# Reshaping a minibinder's interface with a Clr5 domain-containing protein

The starting design is a 78-residue, three-helix minibinder lying against a largely helical target, a Clr5 domain-containing protein from Colletotrichum (possibly a single domain of it).

Target: MGSSHSVTSKPNGYYGLQDISSYAAKLRSTPYYVQQVLQLAKSQQDRFHRIFDEESESNYRIKRGWEMDKYQARQTLAGRKLRRSIRDMDREMAHQLRVNHNKFRARKQRALDVFKYEWKHNNLARRYPYWGRNLTC

Starting design: MDILEERLERIMEEARRFARELRRENGDPESERAFVRLMVAIAGLLLAIAEDLAGSSEERREIERVARRLRRYRRSLR

Modelled complex:
């Protein structure tokens, strides 16, 4: 089993949001359209949490790999050669993190598109013509 | 007011209206409060996703401004 990596800055309150599942008990006896809102919200939160966790894990592996390379460089290089090597490694690491971000960007966009589609496809769009579909850029 | 902020205001108006309808049907003030908070949480999630996907610094700052407004609204809820 993999270890916790804890390098992410986004804790269990993901994006500063309340855990949506905490509302389930308070809304248990509400009409079906409220249950649909709850289920869509929970599904979206779970999907995005998975994407975020996977991206964070990938970023951690990239950073750790470069930390190992830097450690090796400090053992074998000195002075100007070492400083240049470290600078080049930091530049390449930043590049790899940007590529990784773009790789996960498509999955994040799909998650947002799925939510917008489900909102429109369910009767919720009739009840809430603006809600959920118009908050994005 | 920019278009994203205007959309947020309309969405919050809808959430309050729907919560009042729910209270009439269910008769439980706790359900009304929970639903408004749920709608605010969902809007926050969508804004967080949009902020992460923003393609420019200007777009990101606009989304952040709207997200701060939503958080202030959330804190004002009972």
């Amino acid at each position: 089993m993999g270890s916790s990596h804890s390098v992410t800055s986004k804790p269990n309150g993901y994006y500063g949001l309340q855990d949506i599942s905490s509302y389930a008990a308070k809304l248990r006896s509400t009409p079906y359209y409220v249950q649909q809102v709850l289920q869509l919200a929970k599904s979206q939160q779970d999907r995005f949490h998975r994407i975020f966790d996977e991206e964070s894990e990938s970023n951690y592996r990239i950073k750790r790999g470069w930390e190992m390379d830097k450690y090796q460089a400090r053992q074998t290089l000195a002075g100007r050669k070492l400083r240049r090597s470290i600078r080049d490694m930091d530049r390449e690491m930043a590049h790899q993190l940007r590529v990784n971000h773009n790789k996960f960007r498509a999955r994040k966009q799909r998650a947002l598109d799925v939510f917008k589609y489900e909102w429109k496809h369910n009767n919720l769009a009739r009840r809430y013509p603006y809600w959920g579909r118009n908050l994005t850029c | 007011m920019d278009i994203l902020e205007e959309r947020l205001e309309r969405i919050m108006e809808e959430a309050r209206r729907f919560a009042r309808e729910l209270r009439r049907e269910n008769g439980d003030p706790e359900s009304e409060r929970a639903f408004v908070r749920l709608m605010v949480a969902i809007a926050g999630l969508l804004l967080a996703i949009a902020e992460d996907l923003a393609g420019s610094s200007e777009e990101r700052r606009e989304i952040e401004r709207v997200a701060r407004r939503l958080r202030r609204y959330r804190r004002s809820l009972r």

Binder helix 2 supplies most of the interface, running from target Y23 and L27 past W131 to R105 and K108. Helix 1 covers the target around V34, Y128 and L135, while helix 3 reaches target G16 and Q18.

All structures and mutation effects here are computed, not measured. Each design mutates the running best, initially the starting design, and its mutations carry forward only if it improves on that sequence.

## R7W+E14S+F35A+I49F

Binder R7 touches target N134, E14 hydrogen-bonds to the backbone of target Y130 and W131, F35 meets target V34 and V37, and I49 meets target F48 and L112. What happens when all four change?

The combination is computed to be strongly unfavorable, with no reliable placement on the target. Shortening E14 and F35 may sacrifice hydrogen bonding and packing, but no mutation is tested alone.

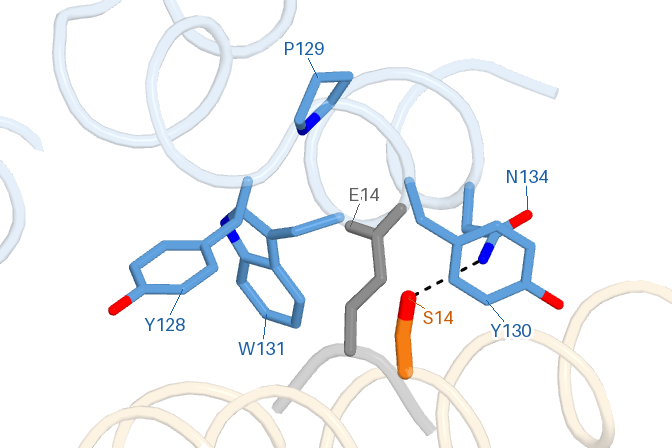
E14S near target Y128, Y130 and W131, with the old side chain gray, the new one orange and target residues blue. Here and below, any dashes link polar atoms that lie close in one sampled model; the text goes by what most predictions agree on, which may be fewer bonds.

## R10F+L22N+R37K+L45Q

Binder R10 has no steady partner. L22 rests on target T30, P31 and V34, R37 on target Y23, and L45 on target L17, Q44 and Q45. How does this set fare?

It is computed to be unfavorable, and its pose is uncertain. Polar asparagine at 22 may suit the nonpolar target P31 and V34 poorly.

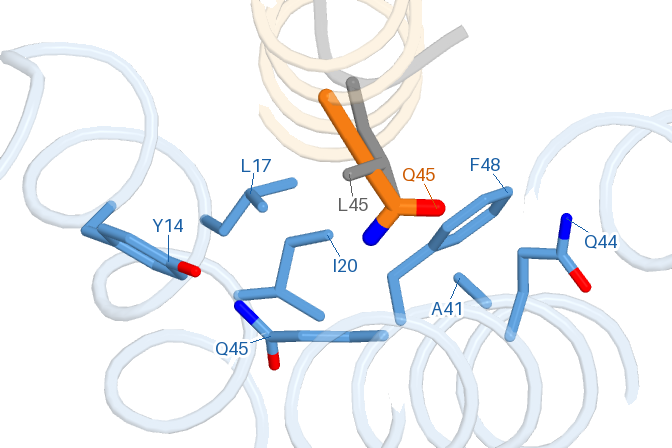
L45Q beside target L17, Q44 and Q45.

## E25R

In helix 1, binder E25 hydrogen-bonds to target Y33. What does reversing its charge do?

This mutation alone is computed to be strongly unfavorable, leaving no dependable pose. Arginine's length, or its positive charge near target R127, may matter more than the hydrogen bond itself.

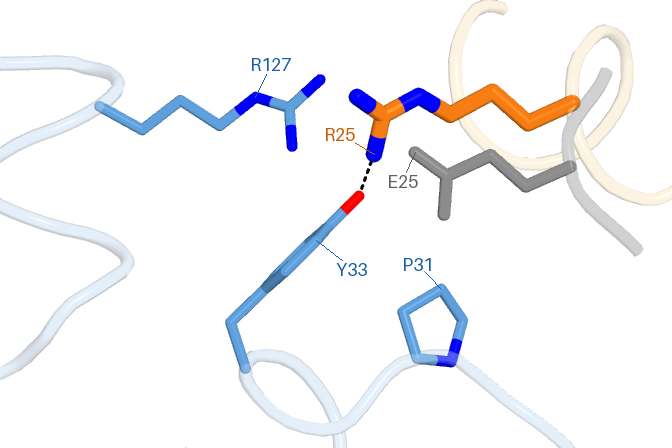
E25R with target P31, Y33 and R127.

## R10F+L47I+A54L

Binder R10 lacks a steady contact, L47 leans on target L135, and loop residue A54 grazes target R105. How does a more hydrophobic set compare?

The design is computed to be much less favorable and has no clear position. Beta-branched isoleucine might pack differently in helix 2, though the contacts do not settle the cause.

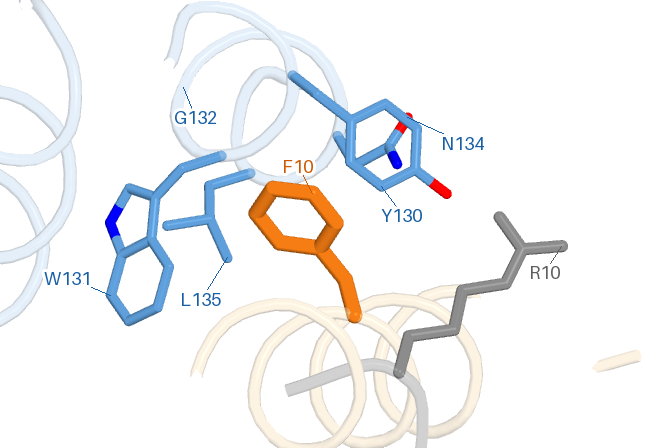
R10F near target Y130, W131 and N134.

## A43G+G44N+A54M

These binder contacts are all light: A43 with target W131 and L135, G44 with target L17, and A54 with target R105. What follows from changing them?

Together the mutations are computed to be strongly unfavorable, with no trustworthy pose. Glycine may loosen helix 2, or the larger residues may lack room.

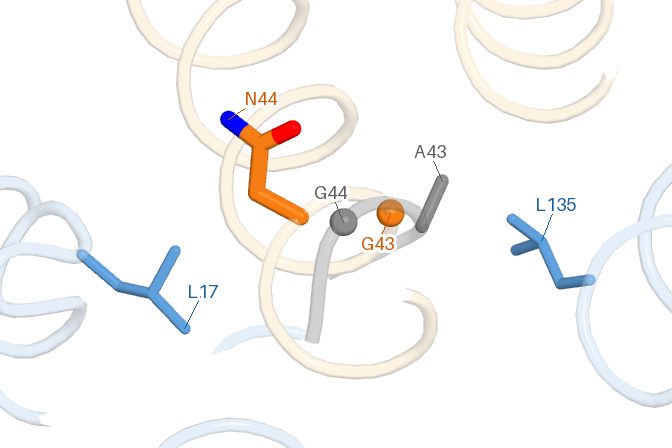
A43G+G44N with target L17 and L135.

## R37W+M39V+A43M

Along helix 2, binder R37 lies against target Y23, M39 meets target W131, and A43 brushes target W131 and L135. What is the effect of redistributing their bulk?

The change is computed to be roughly neutral, so the starting design stays. Binder W37 and V39 keep the same partners, and M43 packs against target L135. Elsewhere, gains such as binder I42 on target W119 may offset losses such as binder F35 on target V37.

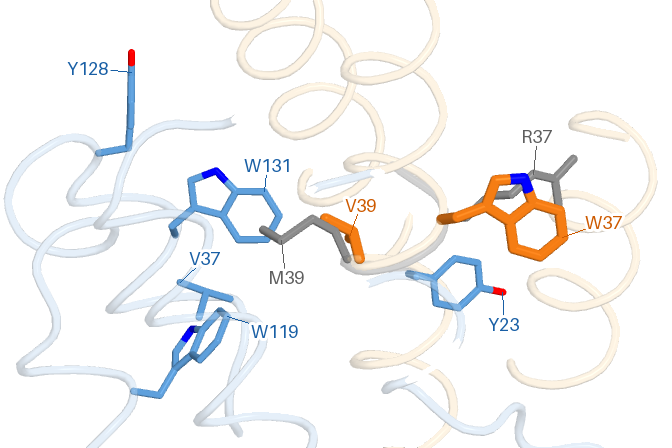
R37W+M39V with target Y23, W119 and W131.

## R37G

Binder R37 packs against target Y23. What happens without its side chain?

The mutation is computed to be favorable, and R37G enters the running best. The backbone of binder G37 hydrogen-bonds to target Y23, although binder F18 loses target Y33 and binder L53 loses target Q109. Removing the side chain probably lets the tyrosine approach the helix backbone.

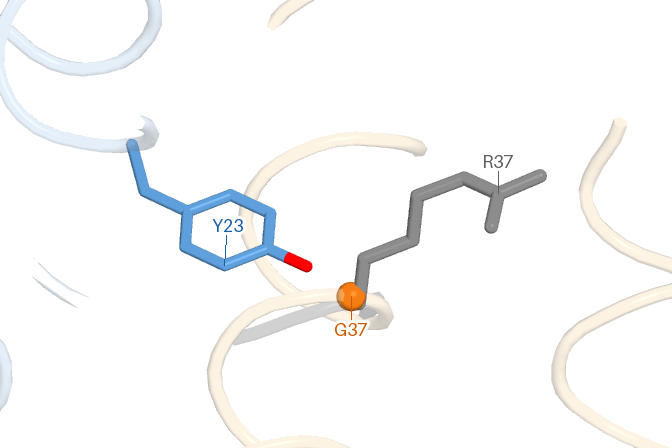
R37G beside target Y23.

## S31R+I49V+A67Q

Binder S31 skims target K26, L27 and T30, I49 contacts target F48 and L112, and A67 in helix 3 has no steady partner. Which way does this design move?

It is computed to be unfavorable. Binder R31 hydrogen-bonds to target S29, V49 keeps target F48 but loses L112, and Q67 remains free. Packing shifts elsewhere, and hydrogen bonds from binder E14 to target W131 and binder E25 to target Y33 disappear. The combined losses may outweigh the gains.

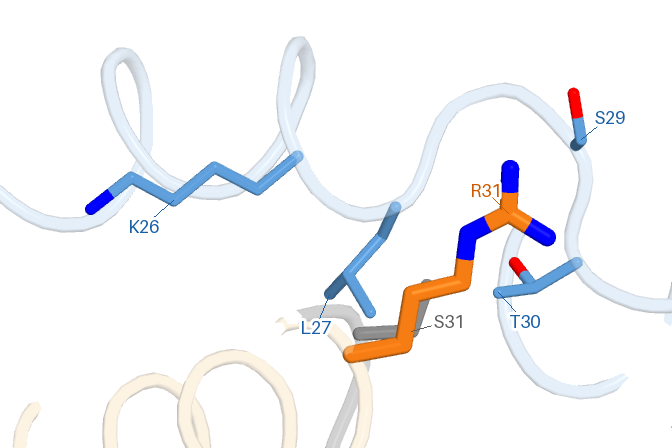
S31R with target K26, L27, S29 and T30.

## L53P

At the end of helix 2, binder L53 packs against target R105 and K108, and its backbone hydrogen-bonds to that arginine. What does proline do here?

Proline is computed to be strongly unfavorable, and no reliable pose emerges. Lacking both an amide hydrogen and leucine's reach, it probably distorts the helix end and gives up packing.

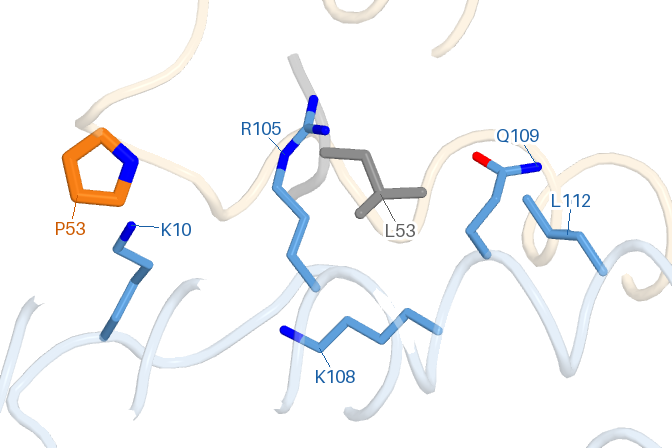
L53P laid onto the earlier design's pose, near target R105, K108 and Q109.

## F18T+A34R+D52E

Binder F18 contacts target R127 and Y128, and A34 sits against target K26 and L27. Binder D52 touches target F52 and forms a salt bridge with target K108, close to the like-charged E55. How do the replacements fare?

They are computed to be far less favorable, with the placement unresolved. Arginine could crowd or repel target K26, while the longer glutamate could misalign the salt bridge.

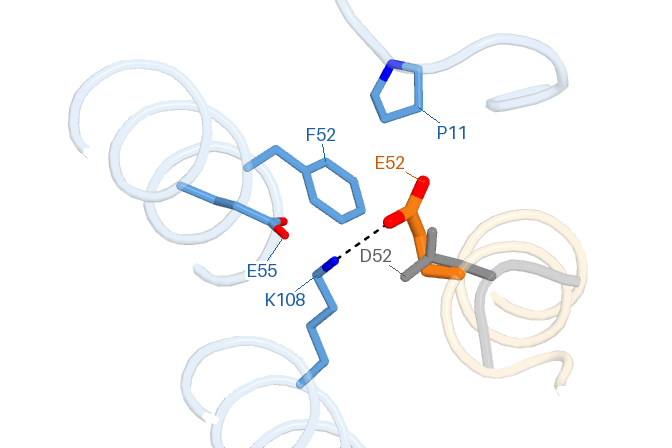
D52E with target F52, E55 and K108.

## G37I+M39L+I42Y+R78Y

Binder G37 hydrogen-bonds to target Y23, M39 and I42 meet target W131, I42 also meets target A41, and terminal R78 grazes target Q18. What comes of these substitutions?

The result is computed to be strongly unfavorable, without a dependable pose. Added bulk at 37 or 42 may hold helix 2 away from the target.

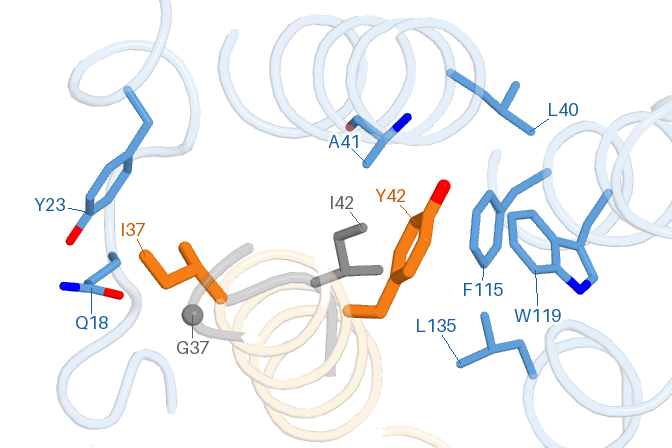
G37I+I42Y near target Y23, A41, F115 and W119.

## R10E+F18N+V40A+L45D

Binder R10 brushes target N134, F18 rests on target R127 and Y128, V40 has no steady partner, and L45 contacts target Y14, Q44 and Q45. How does a more polar design compare?

This set is computed to be favorable and joins R37G in the running best. Binder D45 packs against target L17 and Q18, hydrogen-bonding to the Q18 backbone and to target Q45. Binder N18 retains target Y128, E10 still brushes target N134, and A40 stays clear. Aspartate's hydrogen bonds plausibly help, but its contribution is not isolated.

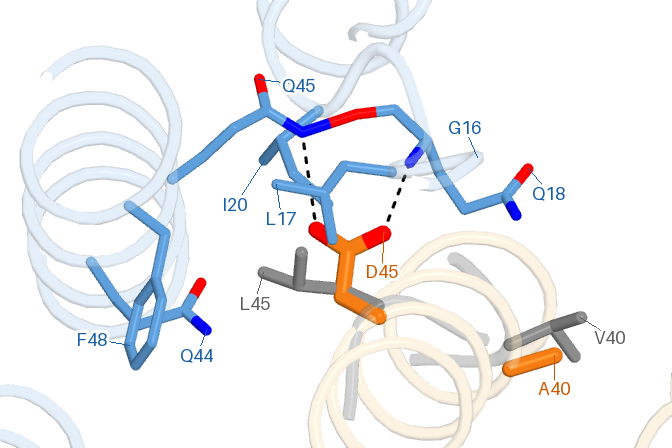
V40A+L45D with target L17, Q18, Q44 and Q45.

## I11G+E25P+L38Q+L53I

Binder I11 touches target N134 and L135, and E25 hydrogen-bonds to target Y33. Binder L38 nestles among target Y23, L27 and L38, while binder L53 meets target R105 and K108. What is the combined effect?

It is computed to be strongly unfavorable, with no clear pose. Glycine and proline may destabilize helix 1, and glutamine brings polarity to a hydrophobic patch.

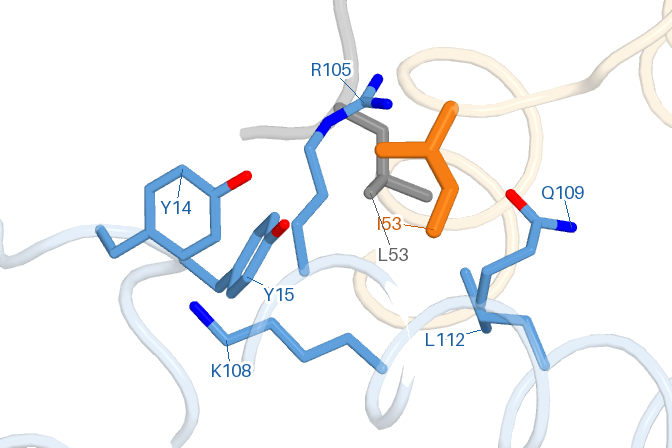
L53I near target R105, K108 and L112.

## A15P+S31G+G37Y+A43T

Binder A15 has no steady contact, S31 skims target K26, L27 and T30, G37 hydrogen-bonds to target Y23, and A43 grazes target L135. Where does this design land?

Against the running best, it is computed to be much less favorable, and its placement is uncertain. Proline may kink helix 1, and tyrosine may block the close approach to target Y23.

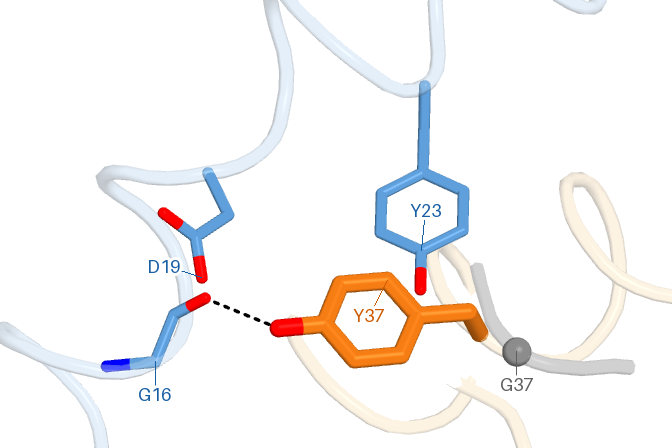
G37Y with target G16, D19 and Y23.

## R7H+L38F+A54F

Binder R7 contacts target N134 and C137, binder L38 meets target Y23, L27 and L38, and binder A54 brushes target R105. What do rings at these positions bring?

The trio is computed to be strongly unfavorable and yields no reliable pose. Although hydrophobic, phenylalanine may be the wrong shape for the space around position 38.

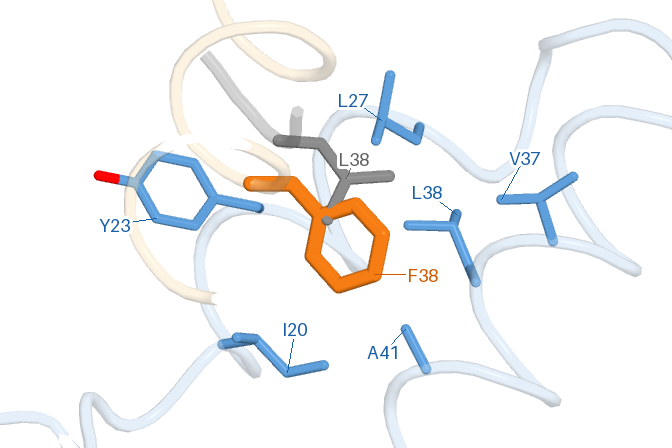
Binder L38F among target Y23, L27, V37 and L38.

## N18R+S31K+L38A

Binder N18 touches target Y128, S31 lies lightly on target K26, L27 and T30, and binder L38 fills the patch around target L27. What happens with two added positive charges and a smaller side chain?

These changes are computed to be far less favorable, leaving the pose undetermined. Alanine may underfill the patch, and lysine may repel target K26.

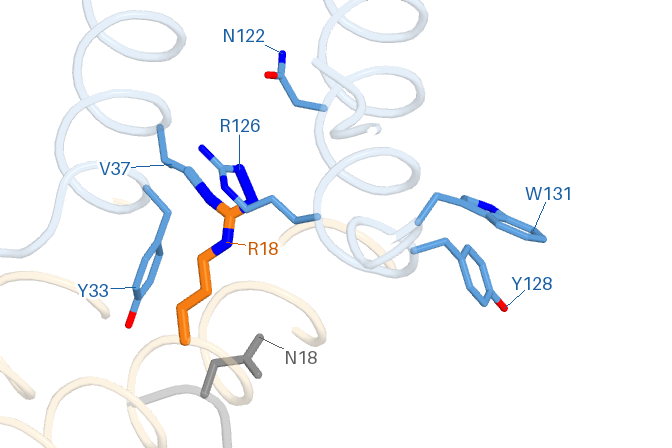
N18R near target Y33, R126 and Y128.

## I11K+E21W+I49V

Binder I11 meets target N134 and L135, E21 now lacks a steady partner, and I49 rests on target F48. How does this combination perform?

It is computed to be strongly unfavorable, with no trustworthy placement. Lysine's charge may be unwelcome beside target L135. I49V appears in a second unfavorable design, though again with other mutations.

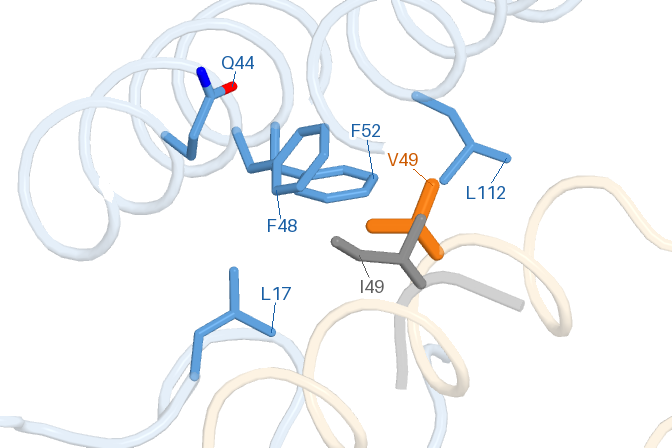
I49V with target F48, F52 and L112.

## I11S+N26T+S31V

Binder I11 contacts target N134 and L135, N26 grazes target S29 and T30, and S31 skims target K26, L27 and T30. What do these exchanges produce?

The design is computed to be favorable and becomes the running best. Binder S11 sits against target W131 and L135, V31 packs against target T30, and T26 has no steady contact. Binder L22 loses target T30, and binder E25 loses its hydrogen bond to target Y33, suggesting that bond is dispensable. Compact side chains at 11 and 31 may fit better, but the credit cannot be divided.

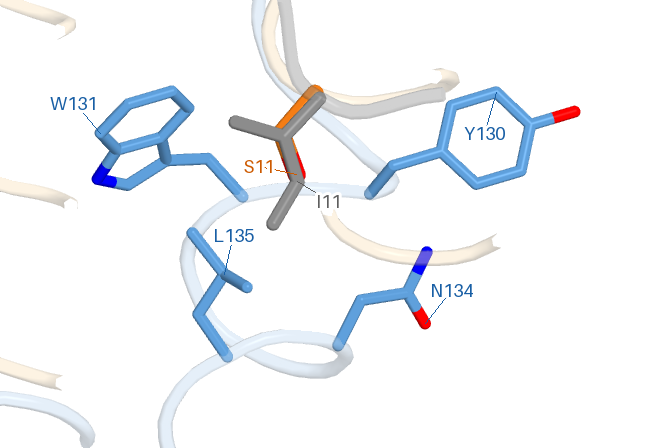
I11S near target W131, N134 and L135.

## E14F+L22Y+L38F+D52E

Binder E14 hydrogen-bonds to the target Y130 backbone, and L22 meets target P31 and V34. Binder L38 contacts target Y23, L27, V37 and L38, while binder D52 pairs with target K108. What does enlarging all four do?

The enlargement is computed to be strongly unfavorable, with no dependable pose. Phenylalanine cannot reproduce glutamate's hydrogen bond, and the rings may crowd the interface. L38F and D52E each recur in a poor design, but neither is isolated.

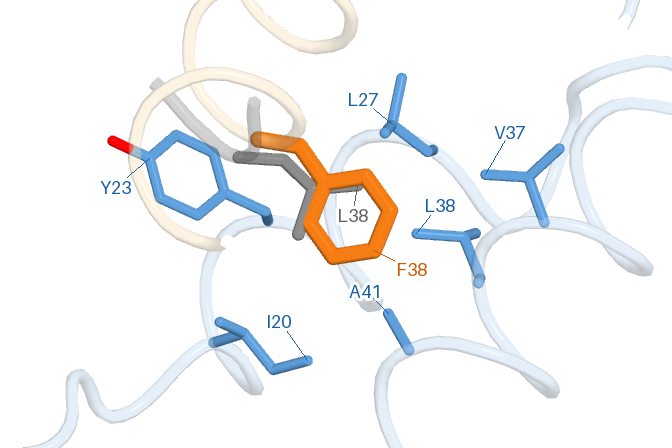
Binder L38F with target I20, Y23, L27, V37 and L38.

## What this target wants from a binder

The overall best design carries R10E+I11S+F18N+N26T+S31V+R37G+V40A+L45D. It is computed to be far more favorable than the start, with a confidently predicted interface.

Final design: MDILEERLEESMEEARRNARELRRETGDPEVERAFVGLMAAIAGDLLAIAEDLAGSSEERREIERVARRLRRYRRSLR

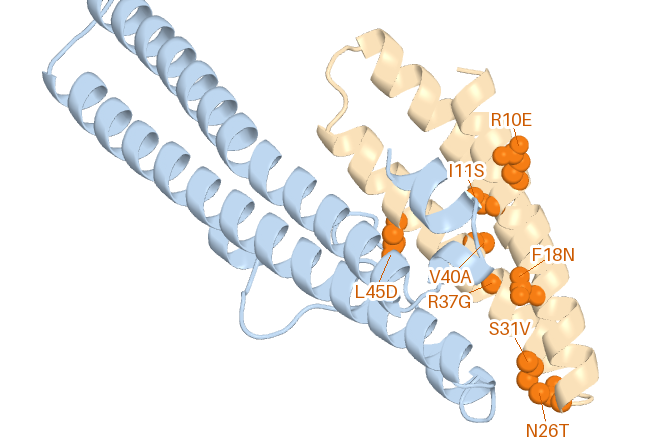
The final complex, with the target pale blue, the binder pale orange and side chains that differ from the start as orange spheres.

The predictions favor a hydrophobic face on helix 2. Binder F35 meets target V34 and Y128, and binder L38 fills the patch around target L27. Binder M39 and I42 flank target W131, L46 meets target F115 and L135, and I49 meets target F48 and L112. From helix 1, binder L22 covers target P31 and V34.

Around this face, they favor acidic side chains with polar partners: binder E14 at the target Y130 backbone, D45 at target Q18 and Q45, and D52 at target K108. Compact residues suit binder positions 11, 31 and 34, and asparagine suffices at 18. Glycine at 37, whose backbone bonds to target Y23, is the only improvement shown by a lone mutation.

The predictions most clearly disfavor arginine at binder position 25 and proline at 53. Less certainly, because the mutations come in groups, they disfavor replacing binder L38, shortening I49, lengthening D52, enlarging A34, I42 or A54, and placing proline in helix 1.